# Antibody Fv variants against ribosomal protein uL18

The target is large ribosomal subunit protein uL18 from *Francisella tularensis* subsp. *mediasiatica*.

Target sequence: MDKKTARLSRSKRTRIKLRELGHTRLCVYRTPRHVYAQVISGDGSTVLVAASTVEKDVKAKCKYTGNVESAAIVGEIIADRCKEKGISQVAFDRSGYKYHGRVKALVEAAREHGLQF

Starting Fv, numbered sequentially along each chain: VH: QITLKESGPTLVKPTQTLTLTCTVSGFSVTDFSVHWIRQPPGKALEWLGVILASGIKLYNAAFMSRLTITKDNSKNQVVLTMNNMDPVDTATYYCARRRRGLRALDYWGQGTLVTVSS VL: DIQMTQSPSSLSASVGDRVTITCKASQDISSRLAWYQQKPGKAPKLLIYDASTRFTGVPDRFSGSGYGTDFTFTISSLQPEDIATYFCQQSFYISYTFGQGTKLEIK

Predicted structure:
């Protein structure tokens, strides 16, 4: 076996593991009708807080559940739920989405309400 | 020094559209959110909505069918538009700011009384 | 919406008295509560945020406490300039809601 290839593989696994262990993450998902946010522990095993437009109390605050305004409401709620859990700072994980539209609205509202990225 | 000042008509007829302007000084509307709140005579304060520093708008569900909040960053102004006014909308209207991370409205305008009557 | 209920609706007290006002939320709002002072004909002024933190420049005779649903605002030694109506506000999430107010008068 090539020693260089084995070393690089070990180094890559170590870097990925350290990233996962060191970072509480905000993950955002969207569908045509809904927006979802989750804050996940650094090792990925636990959803620490969540908020989405499918929740009755959230849906009641929205004219539509799939637009920029509803995404901002979810952003406010996820930030408040994080503060309740003592979470003030997260790494943002776009989950492959571009930073615009509903994703941007959610993150900017969360930032306005005290969540640090 | 931080100030906010509400301006616009003090008398509006039923069914007309109310437009109020909040002119702010001592901070930029690009850095702070600005909220609109009203107080009917002798009654509790009612939160109407907010425009965030980013320009994103959030409204009270009870009013959102007839509210619009906009801003002009270059003039440092926030504008409230409320359609289809009714006598029950008679109130003192305030604009107020909130800084990022603060869970409270730290500075308020003096308010403007808007009367809705025939 | 989260309902905020204050008590009492009004009270009279003498200069130097300890004054206590309570505010109850219809659901758990953690520490997300603010207290405002509103003098007649004037806009509200922020006194306390996050249940217990005094805003800049607020005298130390004003204090707040509570967590969850039950909150207390205290003036440790009432002064003549404290004549006002006092409001609580939940800041847990929008739509923000306010208590109906407590009118404080001096005997």
């Amino acid at each position: 076996m090539d020693k260089k290839t084995a070393r690089l593989s070990r180094s890559k696994r170590t870097r990925i593991k350290l990233r996962e262990l060191g970072h509480t993450r905000l993950c955002v998902y969207r569908t045509p009708r809904h927006v979802y946010a989750q804050v996940i522990s650094g090792d990925g095993s636990t959803v620490l807080v969540a908020a989405s437009t499918v929740e009755k109390d959230v849906k009641a605050k929205c004219k539509y559940t799939g637009n920029v305004e509803s995404a901002a409401i979810v952003g406010e709620i996820i930030a408040d739920r994080c503060k309740e859990k003592g979470i003030s700072q997260v790494a943002f994980d776009r989950s492959g989405y571009k930073y615009h539209g509903r994703v941007k609205a959610l993150v900017e509202a969360a930032r306005e309400h005290g969540l640090q990225f | 020094q931080i100030t906010l000042k509400e301006s616009g008509p003090t008398l509006v007829k039923p069914t007309q559209t109310l437009t109020l302007t909040c002119t702010v000084s001592g901070f930029s509307v690009t850095d702070f959110s600005v909220h609109w709140i009203r107080q009917p005579p002798g009654k509790a304060l009612e939160w109407l909505g907010v425009i965030l520093a980013s320009g994103i708008k959030l409204y009270n569900a009870a009013f959102m069918s007839r509210l619009t909040i906009t801003k002009d960053n270059s003039k440092n102004q926030v504008v409230l538009t409320m359609n289809n006014m009714d006598p029950v909308d008679t109130a003192t209207y305030y604009c107020a700011r909130r800084r990022r991370g603060l869970r409270a409205l730290d500075y308020w305008g003096q308010g403007t009384l808007v009367t809705v009557s025939s | 919406d989260i309902q905020m209920t204050q008590s009492p609706s009004s009270l009279s007290a003498s200069v130097g008295d300890r004054v206590t006002i309570t505010c109850k939320a219809s659901q758990d709002i953690s520490s997300r509560l603010a207290w405002y002072q509103q003098k007649p004909g004037k806009a509200p002024k922020l006194l306390i945020y996050d249940a217990s933190t005094r805003f800049t420049g607020v005298p130390d005779r004003f204090s707040g406490s509570g967590y969850g649903t039950d909150f207390t605002f205290t003036i440790s030694s009432l002064q003549p300039e404290d004549i006002a109506t006092y409001f609580c506000q939940q800041s847990f999430y929008i739509s923000y809601t306010f208590g109906q107010g407590t009118k404080l008068e001096i005997k």

All structures and effects on binding described here are computed predictions, not laboratory measurements.

## VL Ser91His/Ile94Met

VL Ser91His/Ile94Met scores about level with the starting design, which remains the template, the best design so far. In it, VL Ser91 grazes target Asp80, while VL Ile94 rests on target Glu76 and hydrogen-bonds through its backbone to target Lys61 and Glu76. The candidate has no reliable pose, so its contacts are unknown.

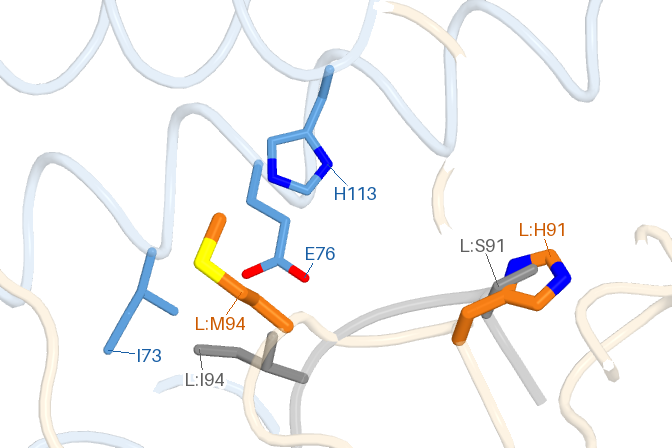
VL Ser91His/Ile94Met, with old side chains in gray, new ones in orange, and target Ile73, Glu76 and His113 in blue. Here and below, any dashes link polar atoms that lie close in one sampled model; the description keeps to bonds found in a majority of the models.

## VH Arg98His

VH Arg98His is expected to hurt. The CDR-H3 arginine hydrogen-bonds to the backbone of target Glu112 and to target His113, against which it also lies. Histidine cannot be placed with confidence, but being shorter and mostly neutral, it may be unable to keep those bonds.

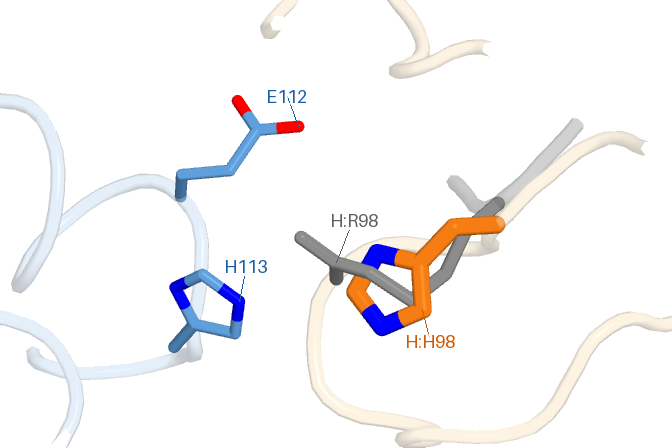
VH Arg98His beside target Glu112 and His113.

## VH Ser54Arg/Arg100Asp

The calculation disfavors VH Ser54Arg/Arg100Asp. In the template, VH Ser54 lightly touches target Glu108 and Glu112, and VH Arg100 leans on target Arg111 and Glu112. Aspartate removes a like-charge pairing but offers less packing surface, while arginine adds bulk to CDR-H2. The new pose is uncertain, and neither mutation can be blamed alone.

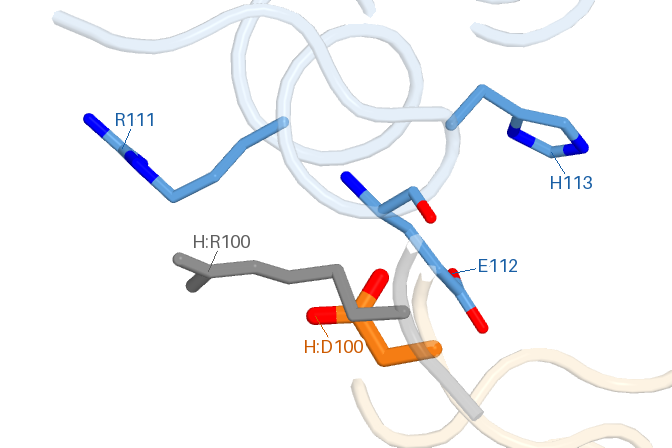
VH Arg100Asp with target Arg111, Glu112 and His113.

## VL Arg32Tyr

VL Arg32Tyr scores below the template. The CDR-L1 arginine lies against target Lys83 despite their shared charge. No dependable pose explains the result, though a positive residue may suit the nearby target Asp80 and Glu84 better than a neutral ring does.

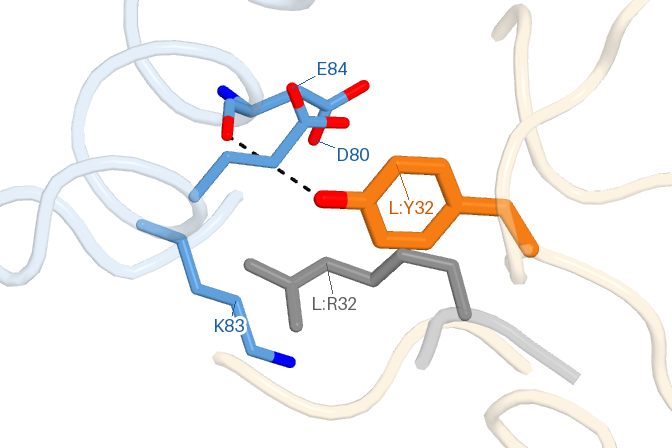
VL Arg32Tyr near target Asp80, Lys83 and Glu84.

## VH Leu58Lys

VH Leu58Lys is disfavored by the calculation. The CDR-H2 leucine makes a nonpolar contact with target Ala72, on a helix. Where lysine settles is unclear, but partly burying a charge there would plausibly be costly.

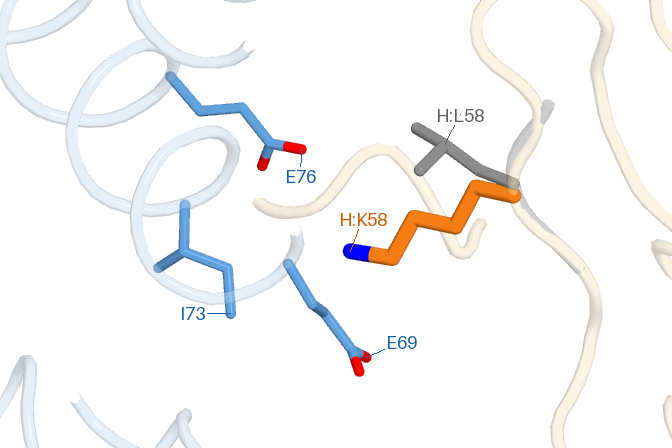
VH Leu58Lys with target Glu69, Ile73 and Glu76, the old binder overlaid on the new pose.

## VL Ser30Arg/Ile94Gly

VL Ser30Arg/Ile94Gly scores far above the template and replaces it. VL Ser30 simply rests against target Glu84; arginine keeps that contact and adds salt bridges to target Asp80 and Glu84, a helical turn apart. VL Gly94 retains the backbone hydrogen bond to target Glu76, but gives up isoleucine's packing there and the bond to target Lys61. Charge pairing is a likely contributor, although glycine's flexibility could also matter, and this candidate cannot separate them.

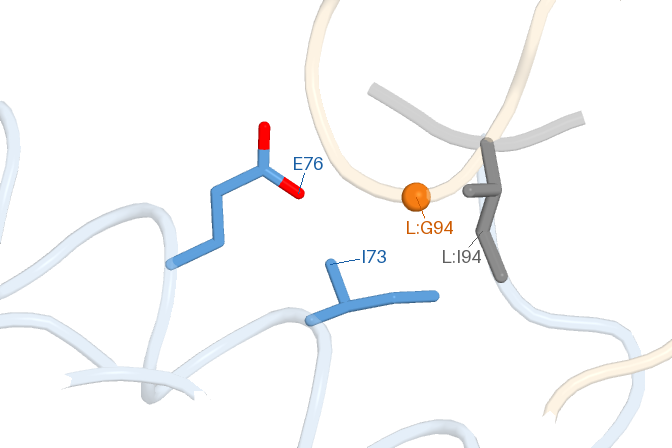
VL Ile94Gly with target Ile73 and Glu76, the old binder overlaid on the new pose.

## VL Tyr93Lys

VL Tyr93Lys is expected to hurt. The CDR-L3 tyrosine spreads across target Lys61, Glu76, Ile77 and Asp80, hydrogen-bonding to the last. Lysine still touches target Lys61 and Ile77, but turns to form salt bridges with target Glu55 and Asp57, near the positive target Arg81. These bridges, even with gains elsewhere, apparently cannot replace the ring's broad packing and hydrogen bond.

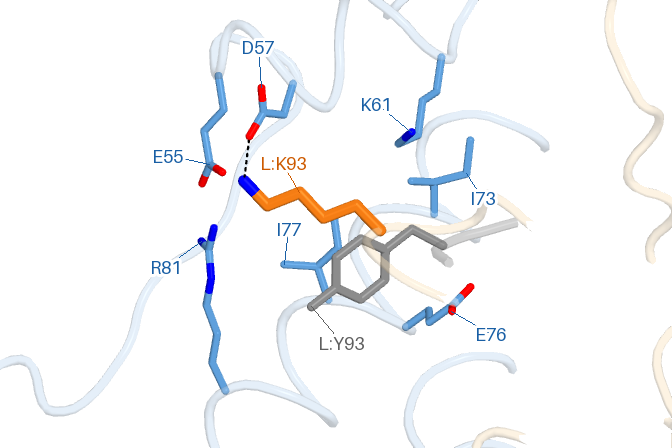
VL Tyr93Lys among target Glu55, Asp57, Lys61, Glu76, Ile77 and Arg81.

## VH Arg98Gln

With VH Arg98Gln, the candidate scores below the template. Arginine here holds target Glu112 by a salt bridge and a hydrogen bond to its backbone, whereas glutamine only brushes target Glu112 and His113. VH Arg100 and Arg103 gain bridges to target Glu112 and Glu76, respectively, but seemingly do not make up for the lost charge and reach.

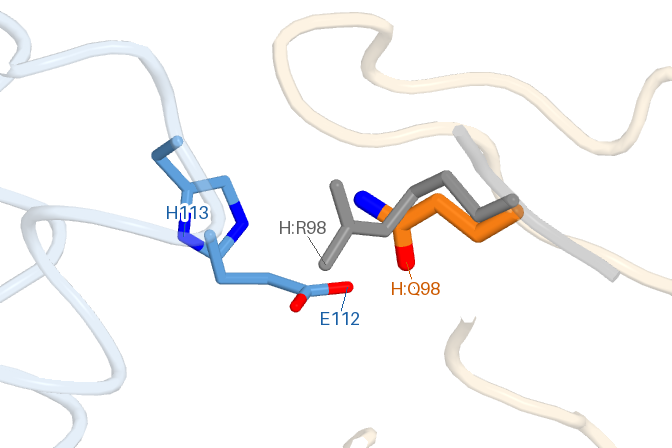
VH Arg98Gln next to target Glu112 and His113.

## VH Arg103Gln / VL Tyr93Lys

The calculation disfavors VH Arg103Gln / VL Tyr93Lys. The pose shifts, and VH Gln103 trades a salt bridge with target Asp80 for a hydrogen bond. VL Lys93 again pairs with target Asp57 and abandons the tyrosine's contacts with target Glu76 and Asp80, now also Ile77. Since that lysine is already disfavored alone, the glutamine's share is unknown.

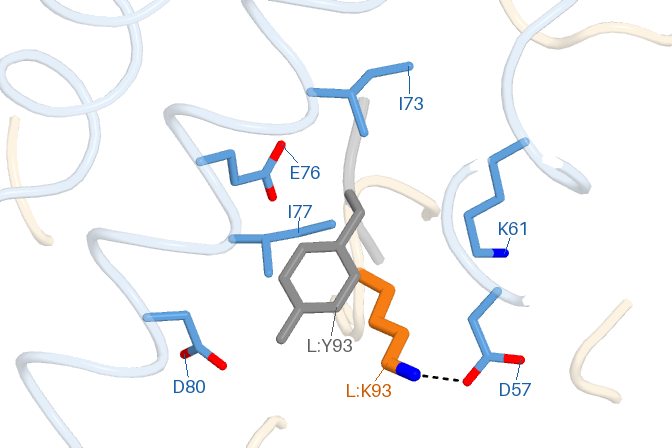
VL Tyr93Lys with target Asp57, Lys61, Glu76, Ile77 and Asp80.

## VH Ser54Gly

VH Ser54Gly is expected to help greatly, and this candidate becomes the template. Serine sits against target Glu108, whereas glycine hydrogen-bonds through its backbone to target Lys104 and Glu108. VH Leu52 also gains packing against target Glu108, and VH Ile56 against target Lys104 and Glu108. Removing the side chain probably lets CDR-H2 settle closer to this helix, a reading consistent with the poorer result of the candidate carrying arginine here.

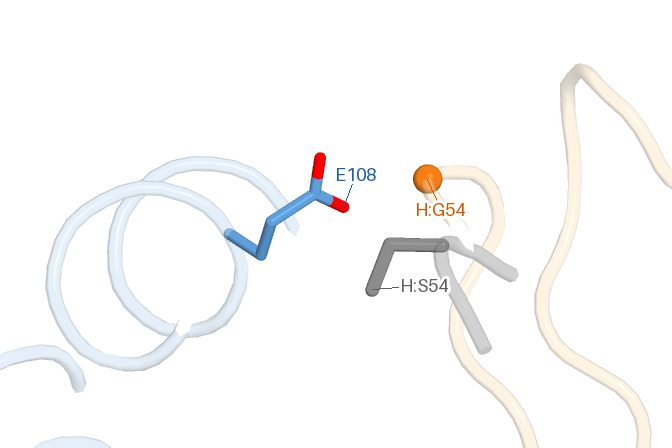
VH Ser54Gly beside target Glu108.

## VH Arg98Ser

VH Arg98Ser scores below the new template. Serine hydrogen-bonds to target Glu112 but lacks arginine's salt bridge there and its bond to target His113. VH Arg103 takes up contact with that histidine, while VH Gly54 loses its bond to target Glu108. Together with the histidine and glutamine results, this suggests that the position needs length and positive charge.

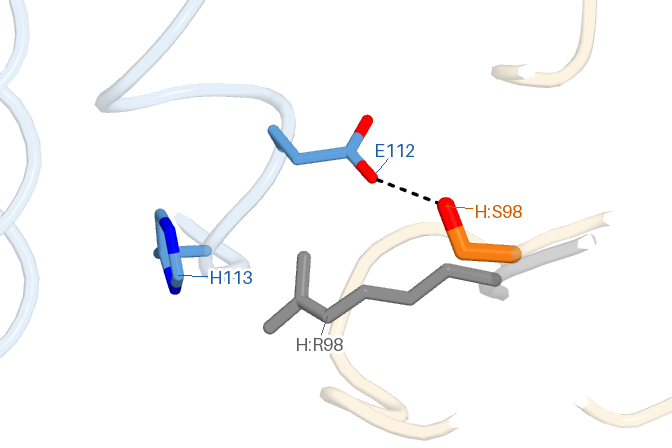
VH Arg98Ser with target Glu112 and His113.

## VH Arg100Glu/Arg103Ser

VH Arg100Glu/Arg103Ser is disfavored by the calculation. VH Glu100 preserves the packing against target Arg111 and Glu112 without the repulsion from Arg111. VH Ser103, however, makes no lasting contact, so its predecessor's bridge to target Asp80 disappears, although VL Arg30 gains one. VH Leu52 and Arg98 also lose contacts with target Glu112. These losses may explain the result, but neither mutation is isolated.

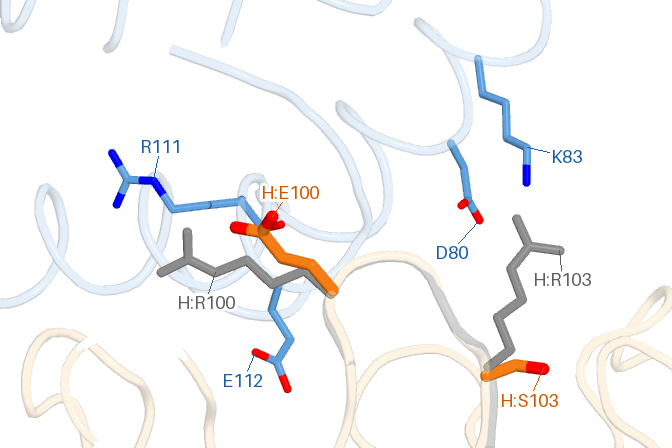
VH Arg100Glu/Arg103Ser with target Asp80, Lys83, Arg111 and Glu112.

## VH Ile56Val / VL Ser31Asn/Ser91Leu

The calculation slightly favors VH Ile56Val / VL Ser31Asn/Ser91Leu, and all three mutations enter the template. VH Val56 covers target Lys104, Ala105 and Glu108 as isoleucine does. Before and after, VL position 31 has no stable contact and VL position 91 only skims target Glu76. VL Tyr93 gains a backbone hydrogen bond to that glutamate, but other interactions lapse, including the bond from VH Gly54 to target Glu108. The contacts do not explain the small gain.

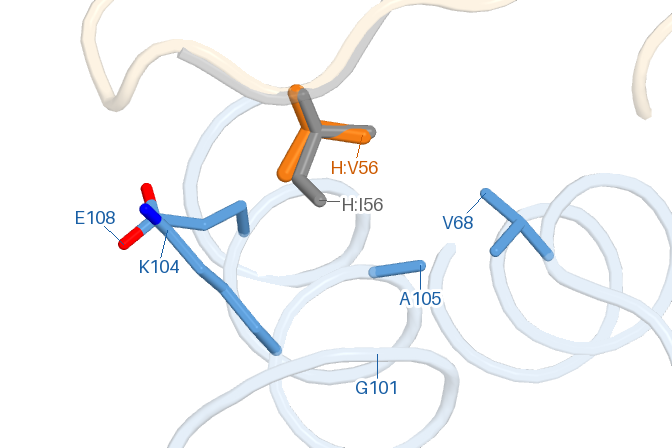
VH Ile56Val among target Val68, Lys104, Ala105 and Glu108.

## VH Leu52Val/Arg100Lys / VL Arg32Asn

VH Leu52Val/Arg100Lys / VL Arg32Asn scores far below the template. VH Val52 still reaches target Glu112 but loses Glu108, and VH Lys100 scarcely meets target Arg111 and Glu112. VL Asn32 reduces a salt bridge with target Asp80 to a hydrogen bond. VH Gly54 and Val56 also lose hold of target Lys104. Despite some gains elsewhere, the smaller side chains together appear to loosen the interface.

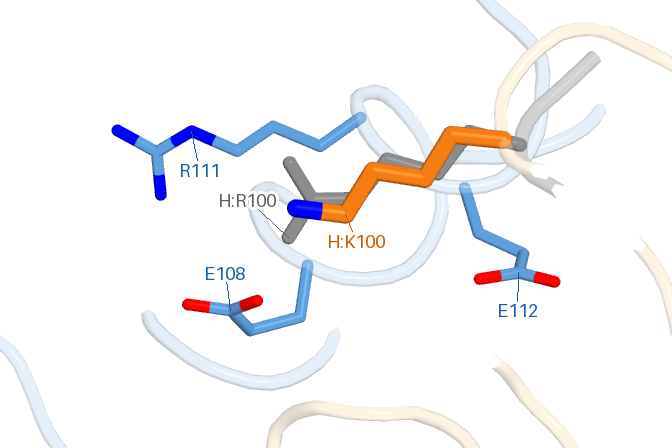
VH Arg100Lys near target Glu108, Arg111 and Glu112.

## VH Tyr59Arg

VH Tyr59Arg is expected to make little difference, so the template stands. Tyrosine hardly reaches target Glu69, while arginine engages it through a salt bridge and a backbone hydrogen bond. Meanwhile, VH Arg98 loses its bridge to target Glu112 and VL Tyr93 its packing against target Lys61, which may cancel the gains.

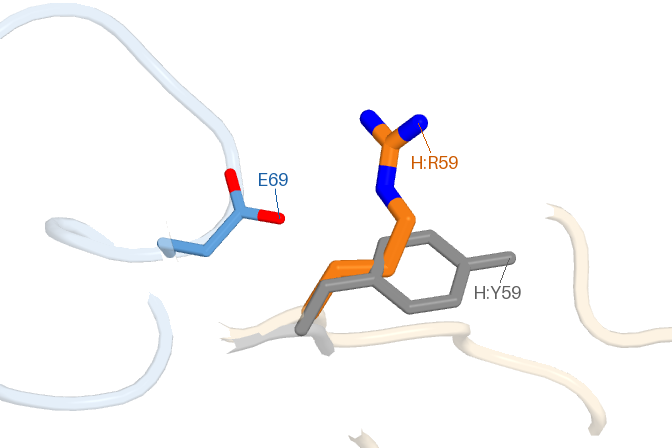
VH Tyr59Arg beside target Glu69.

## The final design

The best design carries VH Ser54Gly/Ile56Val and VL Ser30Arg/Ser31Asn/Ser91Leu/Ile94Gly. It scores far above the start, and its interface is predicted with confidence.

Final Fv: VH: QITLKESGPTLVKPTQTLTLTCTVSGFSVTDFSVHWIRQPPGKALEWLGVILAGGVKLYNAAFMSRLTITKDNSKNQVVLTMNNMDPVDTATYYCARRRRGLRALDYWGQGTLVTVSS VL: DIQMTQSPSSLSASVGDRVTITCKASQDIRNRLAWYQQKPGKAPKLLIYDASTRFTGVPDRFSGSGYGTDFTFTISSLQPEDIATYFCQQLFYGSYTFGQGTKLEIK

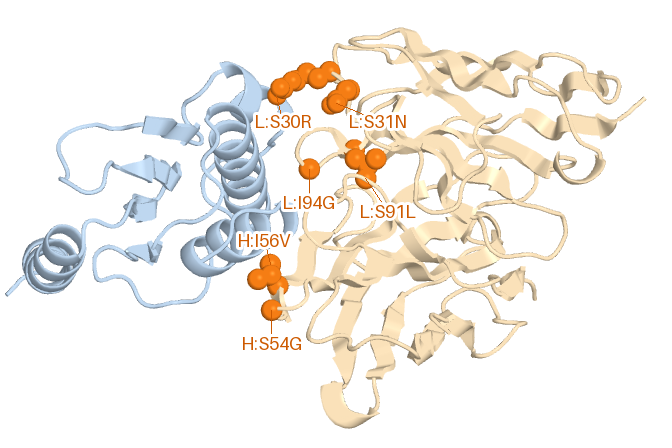
The final complex, with the target in pale blue, the binder in pale orange and side chains that differ from the start as orange spheres.

## What this target wants from a binder

The predictions favor arginines facing the acidic residues of the target's helices: VH Arg98 at target Glu112, VH Arg103 and VL Arg32 at target Asp80, and VL Arg30 at target Glu84. The evidence is firmest for VH Arg98, where every replacement scores lower.

They also favor a close fit. VH Gly54 brings its backbone to target Lys104, flanked by nonpolar VH Leu52 and Val56, while VH Leu58 covers target Val68 and Ala72. Aromatic VL Tyr93 spans target Lys61, Glu76, Ile77 and Asp80. VL Gly94 and VH Gly101 supply backbone hydrogen bonds to target Glu76 and Glu112, respectively.

The predictions disfavor trading packing for charge, as with lysine at VH position 58 or VL position 93. They also give no support to replacing an arginine merely because a like charge is near: every candidate that changes VH Arg100 or Arg103 scores lower, though always with other mutations present. A new salt bridge is best judged alongside the contacts it displaces.